The target is small ribosomal subunit protein uS8 from the Patescibacteria group.

Target sequence: MKNKKTKKKIGNINYPVGDFLTRLKNGSLAGKKTVEVQPSRLIAAVAKVLREENYLEEIREEEKQLVLRMSYRKKEPVITDIKLISKPGLRIYITRDEIEKRRSPSILIVSTPKGVMSSREAIKKGVGGEVIAEIL

Starting nanobody, numbered sequentially along the chain: QVQLVESGGGLVQPGGSLRLSCAASRSLSDFFSIGWYRQAPGKERESVASHITFGNANYADSVKGRFTISRDNAKNTVYLQMNSLKPEDTAVYYCTTIEFDGNERSWGQGTQVTVSS

Computed backbone of the complex, before any changes:
Amino acid sequence: MKNKKTKKKIGNINYPVGDFLTRLKNGSLAGKKTVEVQPSRLIAAVAKVLREENYLEEIREEEKQLVLRMSYRKKEPVITDIKLISKPGLRIYITRDEIEKRRSPSILIVSTPKGVMSSREAIKKGVGGEVIAEIL
Amino acid sequence: QVQLVESGGGLVQPGGSLRLSCAASRSLSDFFSIGWYRQAPGKERESVASHITFGNANYADSVKGRFTISRDNAKNTVYLQMNSLKPEDTAVYYCTTIEFDGNERSWGQGTQVTVSS
Repeated sequence: MKNKKTKKKIGNINYPVGDFLTRLKNGSLAGKKTVEVQPSRLIAAVAKVLREENYLEEIREEEKQLVLRMSYRKKEPVITDIKLISKPGLRIYITRDEIEKRRSPSILIVSTPKGVMSSREAIKKGVGGEVIAEIL
Repeated sequence: QVQLVESGGGLVQPGGSLRLSCAASRSLSDFFSIGWYRQAPGKERESVASHITFGNANYADSVKGRFTISRDNAKNTVYLQMNSLKPEDTAVYYCTTIEFDGNERSWGQGTQVTVSS
């Protein structure tokens, strides 16, 4: 009796940063100029990394939301793909040395003890961490 | 609860400068957005400058190149440097924040800036 209602709620695991990145990927593929998202500390930190790596042109606050203006080059989005790496229940980690050995031009977004940063900044700071996403 | 206390307003001649300060009662890291609005007599309150924690400074077109928002995290204080002031900059300037937790907006009581010859 008790489990009828909670079964449905338990099956809906909320992953706001994953939802954010999916919306950003979909917005890029659709040619959208902006994407709006409800802020959280993690979402804001990830957005900062994307701005620092020039995947975003601008981050604004409008009506209590983060409004992200996406970068384009010659009418092509700078973001071509986003791959979610870590997920609820499956956390994927990478060491600084493993980052350095990568042959891909992609950027990883890494949550480290020193904050959320790009794979390039993680090498500079000598840290590894949890890989949130790969941005191509 | 957050308290925001503005200071630095006053009377200044056209072309002059002022620096507004906003002291927050809590760490600036609690806010995803910190900014300045202004309200001139008979007009609606408008955004002047904002700073997204971890992010960009943004400015109204009317103040770009003349105003600069900055912060001192150790003092929990946000600044608005206003240069090349014009009579149309005359307004009450309000500090405002939006918290990450609960997404609540807070306002200071405002500080008067008057640009007149």

Every structure here is computed, and every verdict on binding is a prediction drawn from a modelled interface rather than a measurement.

## Arginine in CDR1

The binder's S33 rests against the target's E61. Does S33->R strengthen the nanobody's hold?

No, predicted binding gets far weaker, and no reliable pose emerges. Arginine could in principle pair with the glutamate, but there may be too little room for it. The starting design remains the reference, the best so far.

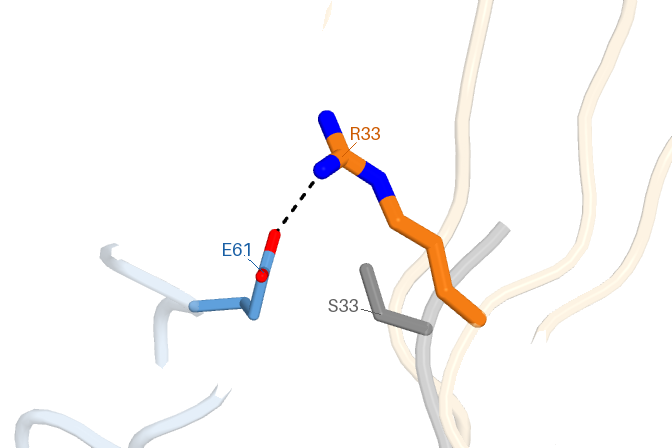
S33->R beside target E61, with the old side chain in gray, the new one in orange and the target in blue. Dashes in these pictures mark polar contacts in a single prediction; some don't hold up in repeat predictions, and the text doesn't count them.

## Valine in CDR2

The binder's I52 lies across target residues I59, R60 and E61. Is the design improved by I52->V?

It appears so: predicted binding improves, and this variant becomes the reference. Valine keeps R60 and E61 but gives up I59. Meanwhile, the binder's N56 gains contact with target E58 and a backbone-to-backbone hydrogen bond with I59. Trimming one carbon may let CDR2 settle closer to the target's strand.

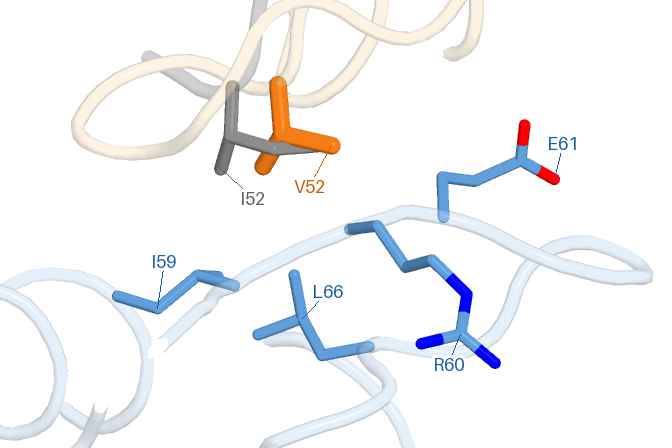
I52->V with target I59, R60, E61 and L66.

## A replacement in each CDR

On the binder, D30 forms a salt bridge with target R41, F54 leans on the helix at A44, A45 and K48, and N103 touches K64. D30->I/F54->L/N103->R: keep or toss?

Toss; modelled binding is much worse. L54 keeps the helix contacts and R103 makes a backbone hydrogen bond to K64, but I30 only grazes R41. The binder also loses D101's salt bridge to R41 and N56's backbone pairing with I59. Leaving R41 without its acidic partners could be costly, though no single replacement can be blamed.

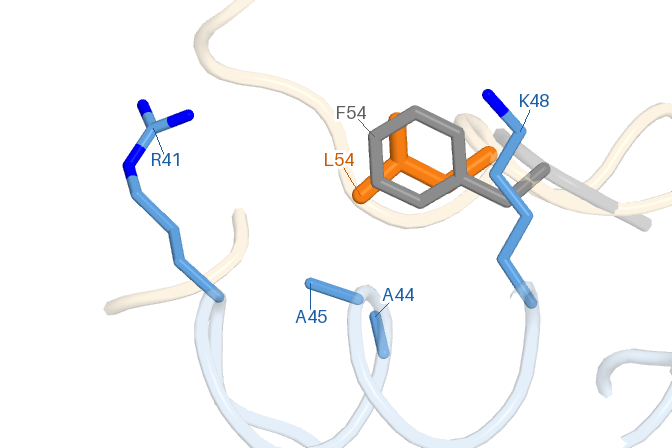
F54->L with target R41, A44, A45 and K48.

## The phenylalanines at 54 and 100

The binder's F54 covers target A44, A45 and K48, while its F100 covers S40, R41 and A44. Does F54->Y/F100->L tighten the grip?

No, the prediction is far weaker, with no dependable pose. Both replacements look conservative, but adding a hydroxyl to one ring and removing the other may together spoil the fit around A44.

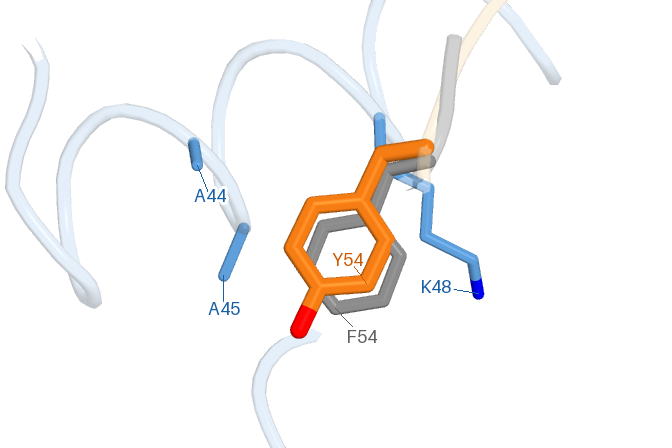
F54->Y with target A44, A45 and K48.

## An isomer in CDR3

The binder's I98 sits against target E61 and K64. Is the nanobody improved by I98->L?

It appears not; predicted binding worsens. Leucine keeps K64 but loses E61. The binder's F32 and N103 also let go of K64, and D101 loses its salt bridge to R41. In this setting, moving a side-chain branch seems to unsettle the neighbors.

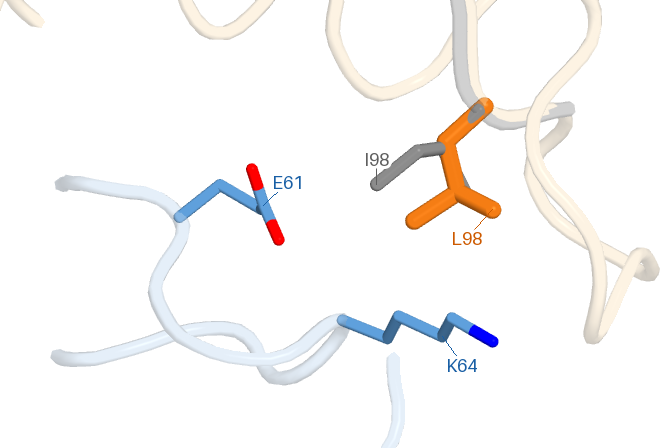
I98->L with target E61 and K64.

## Positions 34, 56 and 103

The binder's I34 has no lasting target contact. Its N56 touches target E58 and hydrogen-bonds to the backbone of I59, and its N103 touches K64. I34->V/N56->D/N103->L: keep or toss?

Keep; computed binding improves, giving a new reference. D56 preserves the asparagine's contacts and adds a salt bridge to target R51. L103 packs against Q38 and P39 and makes a backbone hydrogen bond to K64, while V34 stays out of the interface. Both the charge pair and the nonpolar packing could help, but their shares cannot be separated.

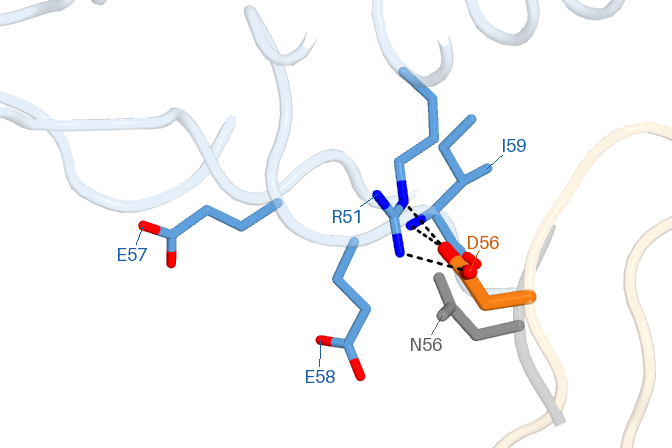
N56->D with target R51, E57, E58 and I59.

## Tyrosine at 56

The binder's D56 pairs with target R51, touches E58 and hydrogen-bonds to I59. Does D56->Y make the hold stronger?

No, binding is predicted to weaken. Tyrosine lies against R51, but the salt bridge, the E58 contact and the bonds to I59 all disappear. A short acid probably suits this spot because it can meet the arginine while staying close to the strand.

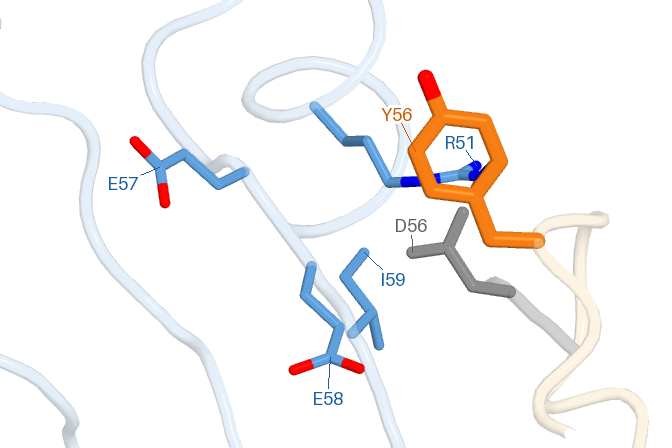
D56->Y with target R51, E57, E58 and I59.

## Proline, lysine and phenylalanine

The binder's G55 brushes target I59, and its I98 contacts E61 and K64. Its L103 lies on Q38 and P39, with a backbone bond to K64. Is the design improved by G55->P/I98->K/L103->F?

It appears not; predicted binding falls sharply, and the pose shifts. K98 forms a salt bridge with E61 and F103 reaches P39, A44 and L66, but P55 makes no steady contact. The binder's F32 leaves P39 and K64 for A44 and K48. A stiffer loop or the bulkier side chains may force this rearrangement, which the new salt bridge does not make up for.

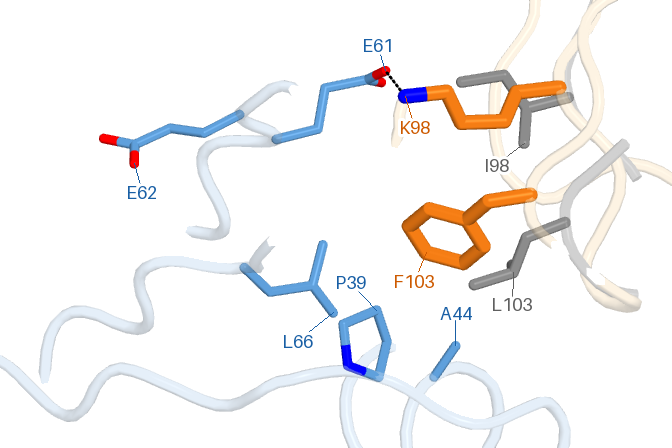
L103->F and I98->K with target P39, A44, E61, E62 and L66, the old binder laid onto the new pose.

## Along CDR2

The binder's T53 only skims target A44, its D56 holds R51 and the strand at E58 and I59, and its N58 touches R60. T53->M/D56->Y/N58->L: keep or toss?

Toss; the modelled interaction weakens. M53 reaches A44, K48, I59 and L66, Y56 hydrogen-bonds to R51, and L58 lies on I59 and R60. Yet position 56 again loses its salt bridge and backbone pairing, and binder residues S33, V52 and F54 each shed contact. Since D56->Y hurt on its own, it is a likely contributor here.

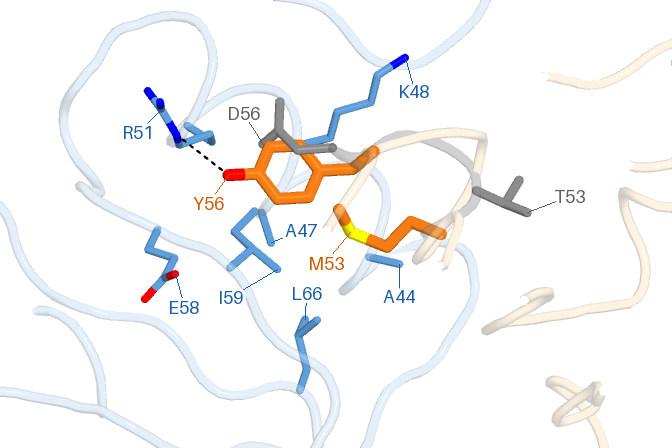
D56->Y and T53->M with target A44, A47, K48, R51, E58, I59 and L66, the old binder laid onto the new pose.

## Positions 29 and 98

The binder's S29 makes a backbone hydrogen bond to target R41, and its I98 still touches E61 and K64. Does S29->D/I98->L strengthen the hold?

Yes, predicted binding strengthens, and this variant becomes the reference. D29 hardly meets R41, but the binder's D30 takes over the backbone bond. L98 now keeps both E61 and K64. The binder's S33 and S50 gain hydrogen bonds to E61, though its F54 slips off A44.

I98->L alone hurt an earlier reference, so the gain may come from D29, whose charge suits the nearby arginine, or from leucine fitting better in its changed surroundings.

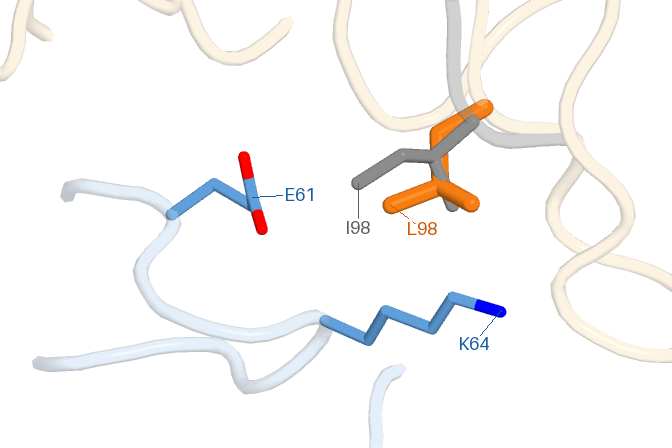
I98->L with target E61 and K64.

## Positions 32 and 103

The binder's F32 nestles among target P39, E61, K64, Q65 and L66. Its L103 adjoins Q38, P39 and K64. Is the nanobody improved by F32->D/L103->Y?

It appears not; the prediction is far worse and offers no trustworthy pose. Aspartate would put a negative charge near E61 and strip away the ring's broad packing surface. That is a plausible cause, although the larger tyrosine may also interfere.

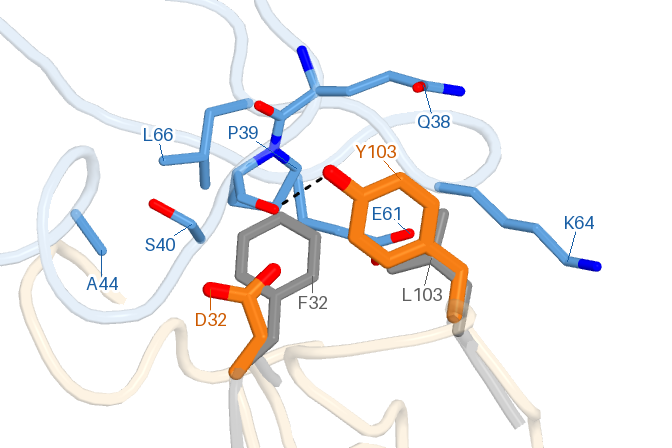
L103->Y and F32->D with target Q38, P39, S40, A44, E61, K64 and L66.

## Two sites in CDR3

The binder's F100 spans target P39, S40, R41 and A44, while its R105 makes only glancing contact with E61 and K64. F100->I/R105->Y: keep or toss?

Either; predicted binding is about the same, so the reference stays. I100 keeps all but A44, which the binder's F54 picks up. Y105 hydrogen-bonds to E61 and rests on K64, but the binder's D30 loses its bond to R41. The gains and losses seem to cancel.

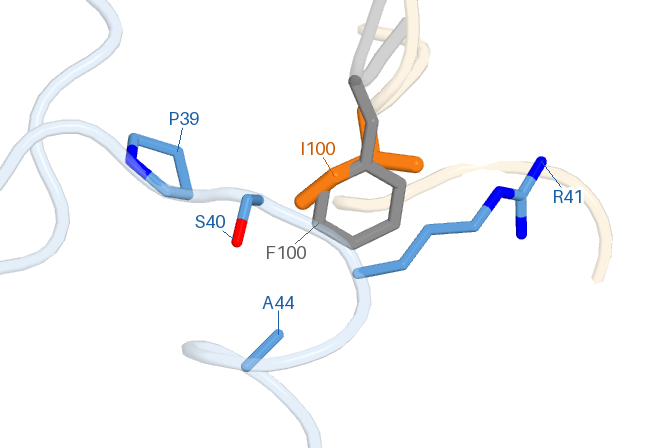
F100->I with target P39, S40, R41 and A44.

## A ring at 98

The binder's L98 packs against target E61 and K64. Does L98->F give a firmer hold?

No, computed binding gets much weaker. Phenylalanine touches the same residues, but the binder loses hydrogen bonds from D30 to R41 and from S50 to E61, along with F32's contact with Q65. The ring may crowd its neighbors, though these modest changes do not fully explain so large a drop.

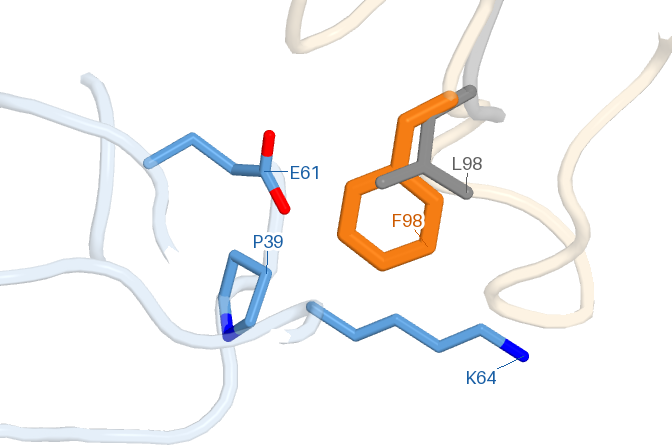
L98->F with target P39, E61 and K64.

## Histidine, glutamate and glutamine

The binder's D56 grips target R51, E58 and I59, its L98 meets E61 and K64, and its F100 covers P39 through R41 plus A44. Is the design improved by D56->H/L98->E/F100->Q?

It appears not; predicted binding is far poorer, with no convincing pose. The variant removes the acid facing R51, puts one beside E61 and makes a nonpolar contact polar. Any of these could be responsible.

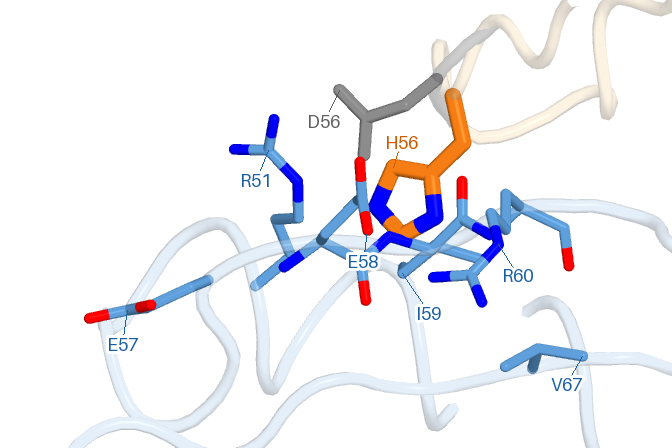
D56->H with target R51, E57, E58, I59, R60 and V67, the variant laid onto the earlier design's pose.

## Longer side chains in CDR2

The binder's V52 touches target R60 and E61, and its G55 just grazes I59. V52->M/G55->K: keep or toss?

Toss; modelled binding worsens greatly. M52 extends to I59 and L66, while K55 only brushes the like-charged R51. Hydrogen bonds vanish between binder D30 and target R41, and between the binder's S33 and S50 and target E61. Extra bulk may prop the surfaces apart, consistent with valine outperforming isoleucine, but replacing the flexible glycine could matter too.

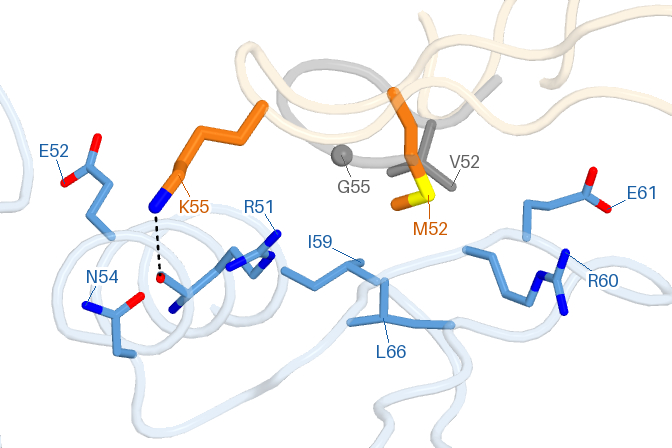
V52->M and G55->K with target R51, E52, N54, I59, R60, E61 and L66.

## Asparagine, glutamine and isoleucine

The binder's F32 fills the space among target P39, E61 and K64 through L66. Its D56 pairs with R51 and I59, and its L103 touches Q38, P39 and K64. Does F32->N/D56->Q/L103->I strengthen binding?

No, it is predicted to be far weaker, and the pose is uncertain. Losing both the aromatic ring and the salt bridge probably costs too much, although the effects are not isolated.

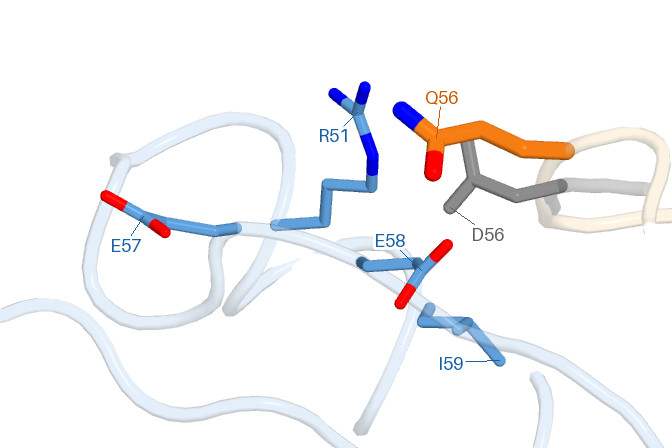
D56->Q with target R51, E57, E58 and I59.

## What the predictions favor

The best design carries S29->D/I34->V/I52->V/N56->D/I98->L/N103->L. Its predicted binding is far better than the start's, and its modelled interface is confident.

Its sequence: QVQLVESGGGLVQPGGSLRLSCAASRSLDDFFSVGWYRQAPGKERESVASHVTFGDANYADSVKGRFTISRDNAKNTVYLQMNSLKPEDTAVYYCTTLEFDGLERSWGQGTQVTVSS

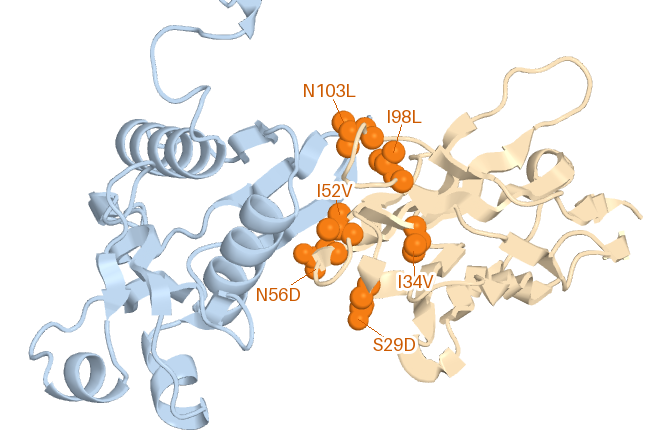
The final complex, with the target in pale blue, the binder in pale orange and side chains that differ from the start as orange spheres.

Along the target's strand from E58 to E61, the predictions favor compact binder side chains. Valine suits position 52, serines at 33 and 50 hydrogen-bond to E61, and an aspartate at 56 pairs with the backbone of I59 while reaching R51.

Around the target's loops at P39 and K64, they favor nonpolar packing from binder F32, L98, F100 and L103. Isoleucine is also workable at 98, depending on context, and at 100 when accompanied by Y105. On the target's helix, binder F54 rests on K48, and R41 has acidic neighbors in binder D29 and D30, the latter bonding through its backbone.

The predictions argue against arginine at binder position 33, tyrosine at 56 and phenylalanine at 98. They also discourage polar replacements for F32 and any replacement for G55, though those were only tried in combination. Above all, they favor a close fit that preserves the hydrogen bonds to target R41, I59 and E61, since extra contacts from larger side chains repeatedly fail to make up for losing them.